Mutating a minibinder against a carboxymuconolactone decarboxylase-like protein

The target was a carboxymuconolactone decarboxylase-like domain-containing protein from Pseudomonadota, or possibly one domain of it: MTEYCWGAVWGMRRSIGRPADAEVAMLAALNRMHEWELHFRGAIVNGVSRDELKAILNQIAIYCGVPVSVECHRIAKRVFAELDGK

The starting design was a minibinder of 65 residues: MSEEEMIEKLEEVEEKFLKKAAKLTDKFLNADDDGDDDEVEREFVRKLEKAHKVFRKKVLRVLLA

Predicted starting complex, target first:
Amino acid sequence: MTEYCWGAVWGMRRSIGRPADAEVAMLAALNRMHEWELHFRGAIVNGVSRDELKAILNQIAIYCGVPVSVECHRIAKRVFAELDGK
Amino acid sequence: MSEEEMIEKLEEVEEKFLKKAAKLTDKFLNADDDGDDDEVEREFVRKLEKAHKVFRKKVLRVLLA
Repeated sequence: MTEYCWGAVWGMRRSIGRPADAEVAMLAALNRMHEWELHFRGAIVNGVSRDELKAILNQIAIYCGVPVSVECHRIAKRVFAELDGK
Repeated sequence: MSEEEMIEKLEEVEEKFLKKAAKLTDKFLNADDDGDDDEVEREFVRKLEKAHKVFRKKVLRVLLA
């Protein structure tokens, strides 16, 4: 497991979304879906665009496989609908 | 084939998959969540699996060439 202080990096480097992107991808690869959703929401709060998050969903299909990507897509659809007041 | 040429071909194969998958993702995320949710998801899963299978075959073709 990668040792790493993502929270501190995010707080100090507001101009970069890449630590959040990497964390979301790594949690999917580890099949940690409860934590995946929390970090997905955190990435949105930290300013990662929806377009970038959608691109990550498809990278997950490449590196983690289609079933993991589908699960992440389900979570993303629910989270986006919630944020949009649906 | 050179390593540089192989990498370029693999990047092209990856880009083709990602373009297809991005369209599938947009359609799935934007689909109305009324009474058709299971059919929308089944179509998404089927098409994503098909695109990924084509992607895997193309990757293997490049690596084995």

The site lay on the target's helices, where nonpolar Ala61, Ile62, Val66, Val70, Ala76 and Phe80 were interspersed with polar Asn58 and His73 and positively charged Lys54, Arg74 and Lys77. Two binder helices covered it. Every structure and binding effect described here was computed, and none was measured. Each mutant was compared with its parent, the best design up to that point.

The first mutant carried p.Phe28Tyr, in the binder's first helix. Phe28 rested against target His73 and Lys77 and made a backbone hydrogen bond to the lysine. The mutation was predicted to be neutral, and the parent stayed. Tyrosine made the same contacts, so its hydroxyl apparently added little.

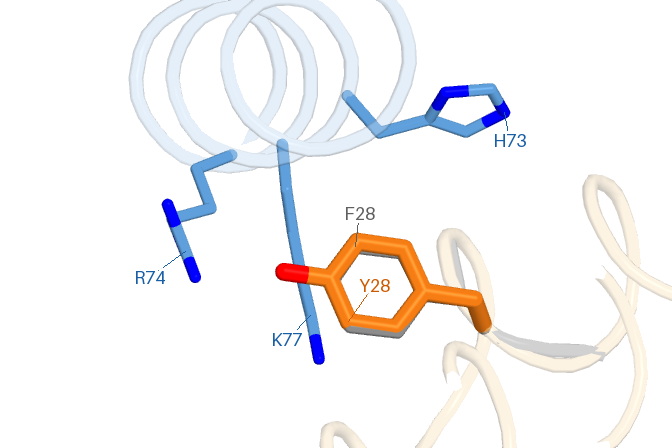
An overlay shows p.Phe28Tyr, with the old side chain in gray, the new one in orange, and target His73, Arg74 and Lys77 in blue. In every panel, a dashed line is a polar contact in that particular model; the discussion ignores those that don't recur across predictions.

Next, p.Asp32Glu lengthened a binder loop residue that had no lasting contact with the target. The modelled interface was essentially unchanged, and Asp32 remained. Glutamate found no partner either.

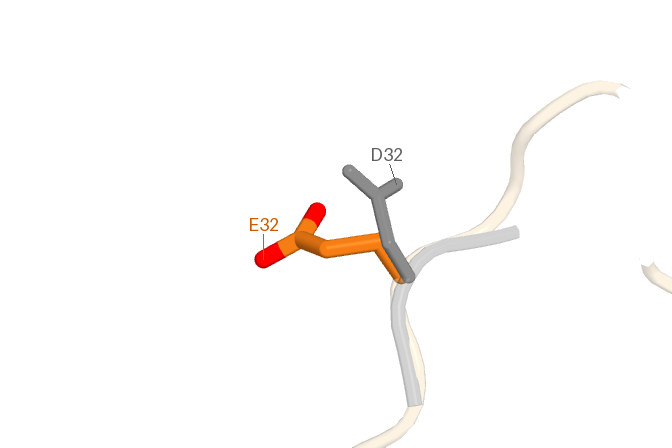
The overlay shows p.Asp32Glu, with no target residue close enough to draw.

With p.Leu29Asn we returned to the first helix, where leucine nestled among target Lys54, Ala76, Lys77 and Phe80. The modelled interface deteriorated sharply, and the mutation was dropped. This mutant could not be placed reliably on the target. A polar amide was probably a poor match for a patch built from a methyl group, an aromatic ring and the hydrocarbon stems of lysines.

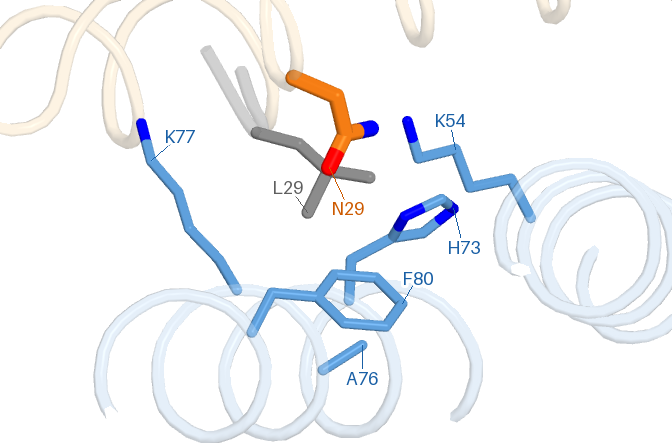
Target Lys54, His73, Ala76, Lys77 and Phe80 are drawn around p.Leu29Asn.

The mutation p.Phe28Leu removed the ring that lay against target His73 and Lys77. It was predicted to be deleterious and was set aside. Leucine still touched both residues, but the backbone hydrogen bond disappeared. A flat aromatic ring may have fitted this surface better than a smaller, branched side chain.

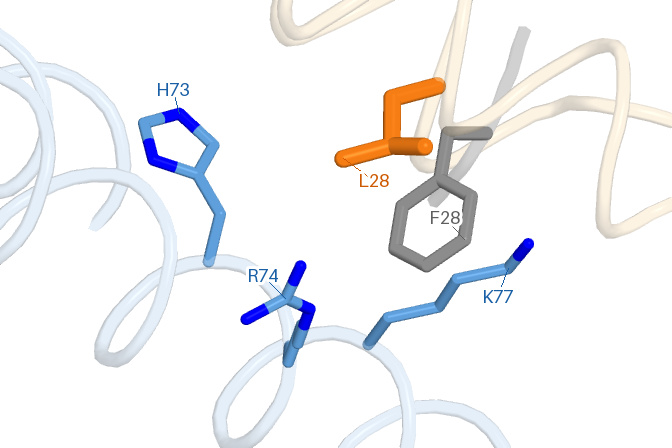
Here p.Phe28Leu appears beside target His73, Arg74 and Lys77.

The next mutant combined p.Glu3Thr and p.Glu41Asp. Binder Glu3, in the first helix, had no stable target partner, while Glu41, in the second, leaned on target Arg74 and formed a salt bridge with it. The pair was predicted to be beneficial, and this mutant became the parent. Asp41 kept the bridge without the packing, Thr3 made no lasting contact, and binder Phe28 now also touched Arg74. The shorter acid may have let the arginine settle against that ring, although neither mutation was tested alone.

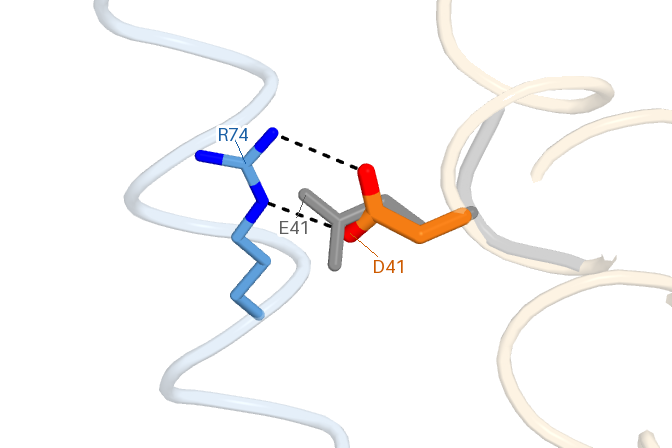
This overlay shows p.Glu41Asp with target Arg74.

Then p.Phe28Trp enlarged the ring that now met target His73, Arg74 and Lys77. It was predicted to be strongly deleterious, so phenylalanine stayed. Tryptophan preserved the local contacts, but binder Leu29 lost target Ala76, and binder Phe44 lost target Val70. The extra bulk probably disturbed the neighbouring packing.

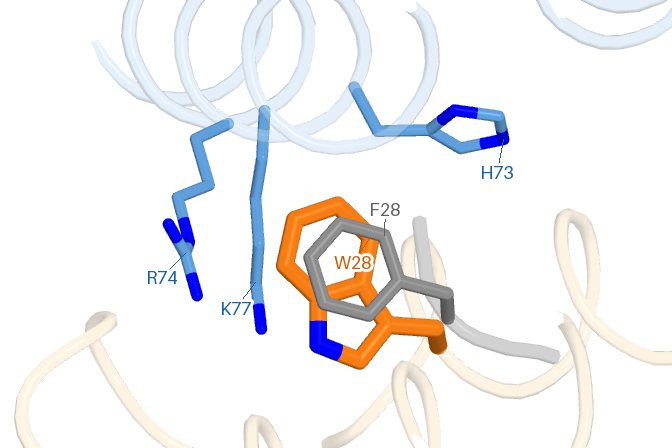
Target His73, Arg74 and Lys77 are shown with p.Phe28Trp.

In the first helix, p.Glu15Gln removed a charge from a residue with no persistent target contact. The change was predicted to be neutral and was not retained. Glutamine did not engage the target either.

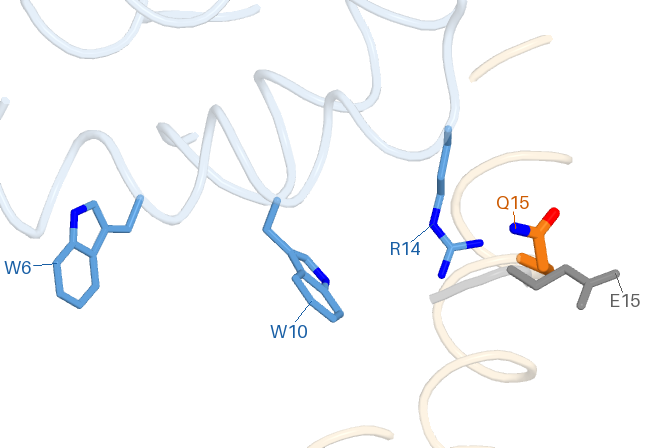
The view shows p.Glu15Gln with target Trp6, Trp10 and Arg14.

At the same unengaged position, p.Glu15Arg reversed the charge. The modelled interface held level, leaving the parent in place. Arginine also lacked a steady partner, which suggested that charge mattered little here.

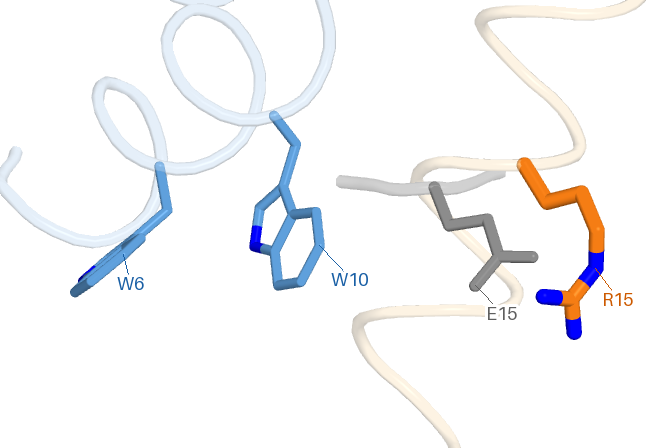
Target Trp6 and Trp10 are drawn near p.Glu15Arg.

Farther along that helix, p.Asp26Tyr replaced an acid that formed a salt bridge with target Lys54. The modelled interface deteriorated, and aspartate was kept. Tyrosine made no stable contact, so the likely cost was a charge pair lost with nothing in return.

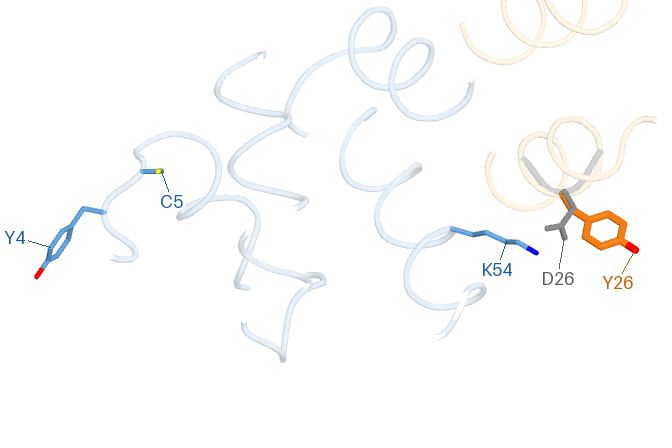
Here p.Asp26Tyr is shown with target Tyr4, Cys5 and Lys54.

In the second helix, p.Leu48Tyr changed a residue that sat against target Val66. The modelled interface improved, and the mutation was carried forward. Tyr48 lay against target Asn58, Ala61 and His73 and hydrogen-bonded to Asn58 and Ser69. Relative to the parent, binder His52 gained packing with target Ala61, while binder Phe44 lost target Val70. Tyrosine probably suited this partly polar spot because it offered both a ring for packing and a hydroxyl for hydrogen bonding.

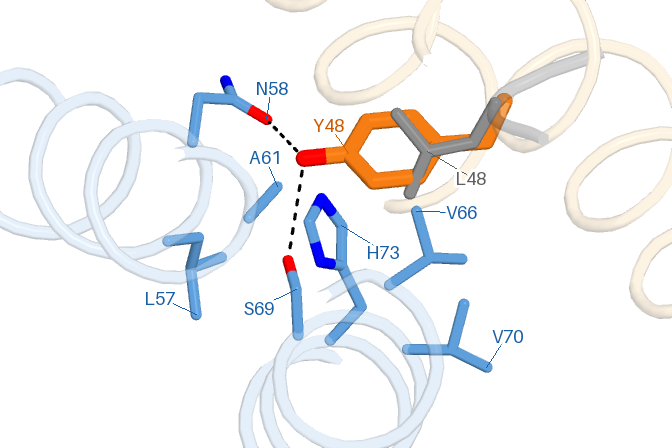
The target residues drawn around p.Leu48Tyr include Asn58, Ala61, Val66, Ser69 and His73.

Another mutant paired p.Phe17Ile with p.Val45Thr. Phe17, in the first helix, covered target Ala61 and Ile62, and Val45, in the second, touched target Val70. Together they were predicted to be strongly deleterious, and both were discarded. Thr45 still met Val70, but Ile17 reached only Ile62. Binder Glu14 lost target Ile62, and binder Tyr48 lost its hold on target Asn58. New contacts, from binder Glu49 to target Val66 and from binder His52 to the target's Ile62 backbone, did not compensate. Removing the ring may have shifted the fit, but the threonine could have contributed too.

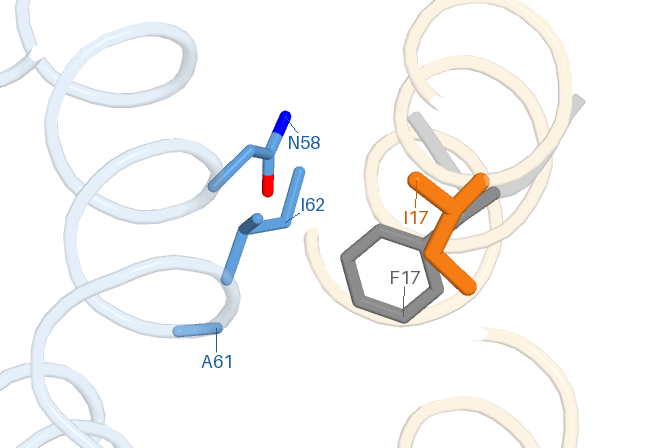
The close-up shows p.Phe17Ile with target Asn58, Ala61 and Ile62.

The mutation p.Glu14Lys reversed the charge of a first-helix residue that rested on target Ile62. It was predicted to be beneficial and joined the parent. Lysine kept that contact and added a hydrogen bond to target Tyr63. Its long stem probably served the nonpolar isoleucine while carrying the amino group within reach of the tyrosine.

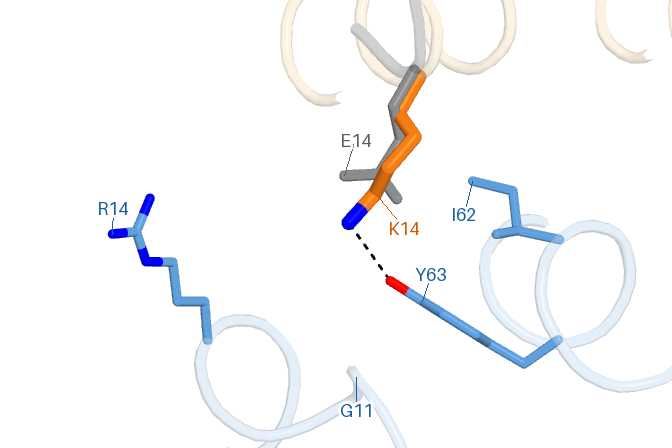
Target Gly11, Arg14, Ile62 and Tyr63 appear around p.Glu14Lys.

Next came p.Phe17Leu with p.Asp41Ala, altering both the ring over target Ala61 and Ile62 and the acid paired with target Arg74. The modelled interface deteriorated severely, and neither mutation was kept. No dependable binding arrangement emerged, so there were no new contacts to interpret. Alanine could not form a salt bridge and leucine lacked the ring, but their effects could not be separated.

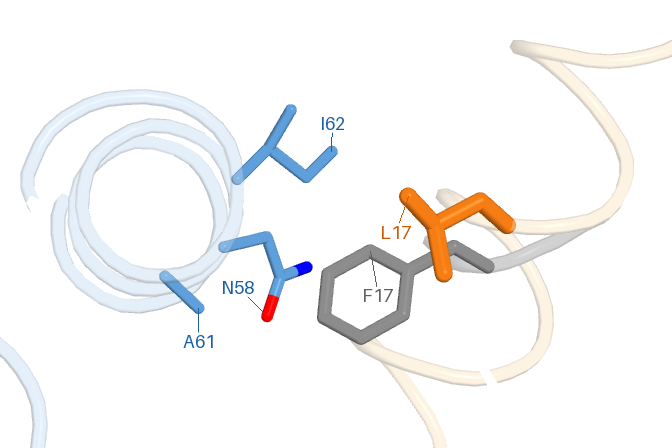
Here p.Phe17Leu is drawn with target Asn58, Ala61 and Ile62.

In the first helix, p.Ala22Leu enlarged a residue that only grazed target Asn58. This was predicted to be neutral, and alanine remained. Leucine merely brushed target Lys54 and Asn58, apparently burying too little surface to matter.

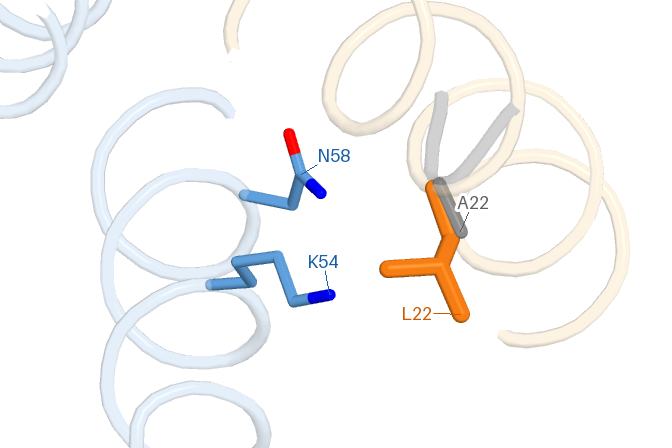
Target Lys54 and Asn58 are shown beside p.Ala22Leu.

The following mutant combined p.Leu29Asp with p.Asp41Glu. Leu29 occupied the patch formed by target Lys54, Ala76, Lys77 and Phe80, and Asp41 bridged to target Arg74. The combination was predicted to be highly deleterious and was rejected. Asp29 retained only Lys54, now with a salt bridge, while Glu41 packed and paired with Arg74 as it had at the start. Given the earlier asparagine result, lost nonpolar packing at position 29 was the likelier main cause, though the reversion at 41 may have added to it.

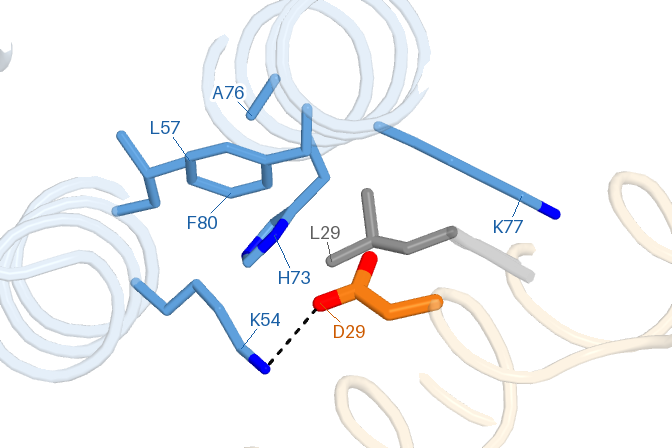
The view places p.Leu29Asp among target Lys54, Leu57, His73, Ala76, Lys77 and Phe80.

On its own, p.Phe17Met put a flexible chain in place of the ring covering target Ala61 and Ile62. The modelled interface deteriorated, so Phe17 stayed. Methionine touched only Ile62, and a new salt bridge between binder Asp33 and target Lys77 did not make up the difference. Being nonpolar was apparently not enough, and the breadth of the ring probably mattered.

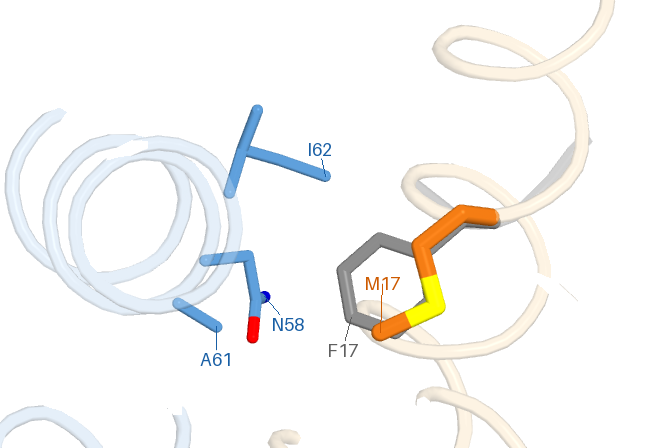
Target Asn58, Ala61 and Ile62 are drawn with p.Phe17Met.

Also in the first helix, p.Glu11Trp was paired with p.Phe17His. Glu11 made only glancing contact with target Arg14, while Phe17 spanned target Ala61 and Ile62. The pair was predicted to be deleterious and was not adopted. Trp11 found no lasting partner, and His17 kept only Ile62. Binder Lys14 gained a hydrogen bond to target Gln59, but binder Tyr48 lost its packing against target Asn58. Binder His52 gained contact with Ile62 while losing its hydrogen bond to the Ala61 backbone. The smaller, more polar ring may have covered this patch poorly, although its effect was not isolated.

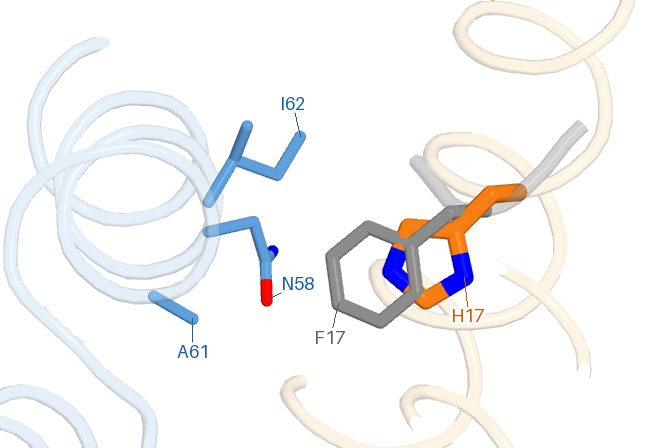
This view shows p.Phe17His near target Asn58, Ala61 and Ile62.

The mutation p.Asp26Glu lengthened the acid paired with target Lys54. It was predicted to be neutral, and the parent was retained. Glutamate kept the salt bridge and added some packing against the lysine. Taken with the tyrosine result, this suggested that charge mattered more than length here.

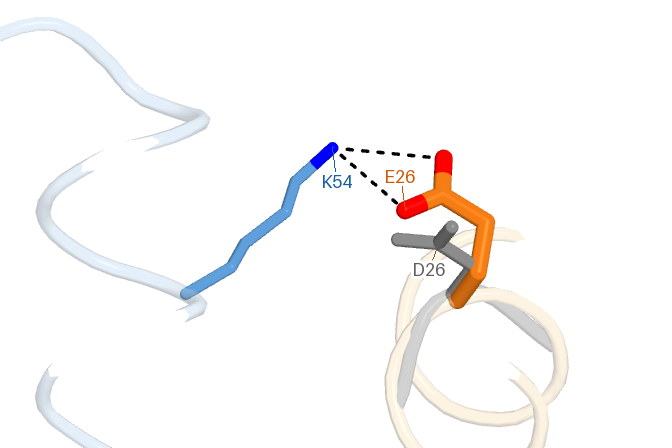
Target Lys54 is shown next to p.Asp26Glu.

The best design overall carried p.Glu3Thr, p.Glu14Lys, p.Glu41Asp and p.Leu48Tyr. Its interface was modelled with confidence and was predicted to be far better than the starting one. Its sequence was: MSTEEMIEKLEEVKEKFLKKAAKLTDKFLNADDDGDDDEVDREFVRKYEKAHKVFRKKVLRVLLA

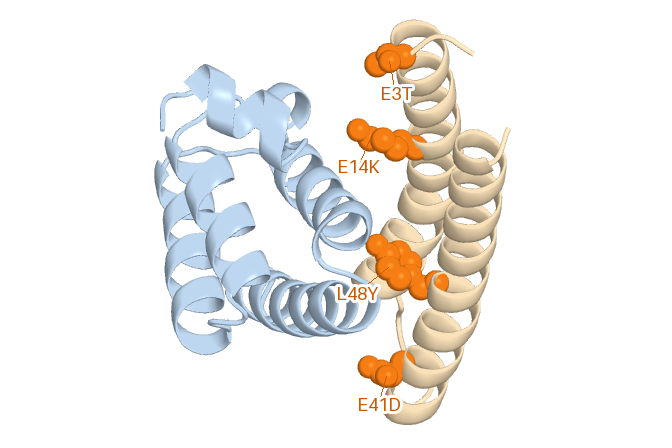
The whole final complex is shown with the target in pale blue, the binder in pale orange, and the side chains that differ from the start as orange spheres.

So what did this target want from a binder? The predictions favored closely fitting nonpolar side chains along the first helix: Phe17 over target Ala61 and Ile62, Phe28 against target His73, Arg74 and Lys77, and Leu29 in the patch around target Ala76 and Phe80. Tyrosine served about equally well at 28. They also favored side chains that combined packing with hydrogen bonding, namely Tyr48 reaching target Asn58 and Ser69, and Lys14 reaching target Tyr63.

Acids suited the positions facing target Lys54 and Arg74, with either length accepted at binder position 26 and aspartate tentatively preferred at 41. Binder Leu18, Ala21, Thr25, Phe44, Val45, His52 and Phe55 completed the modelled interface, but none was varied alone. The substitutions tried at binder positions 15, 22 and 32 made little difference.

The predictions argued against giving up phenylalanine at 17, placing leucine or tryptophan at 28, putting a polar or charged residue at 29, and removing the acid at 26. They favored keeping those anchors intact and adding hydrogen bonds from side chains that still packed against the target.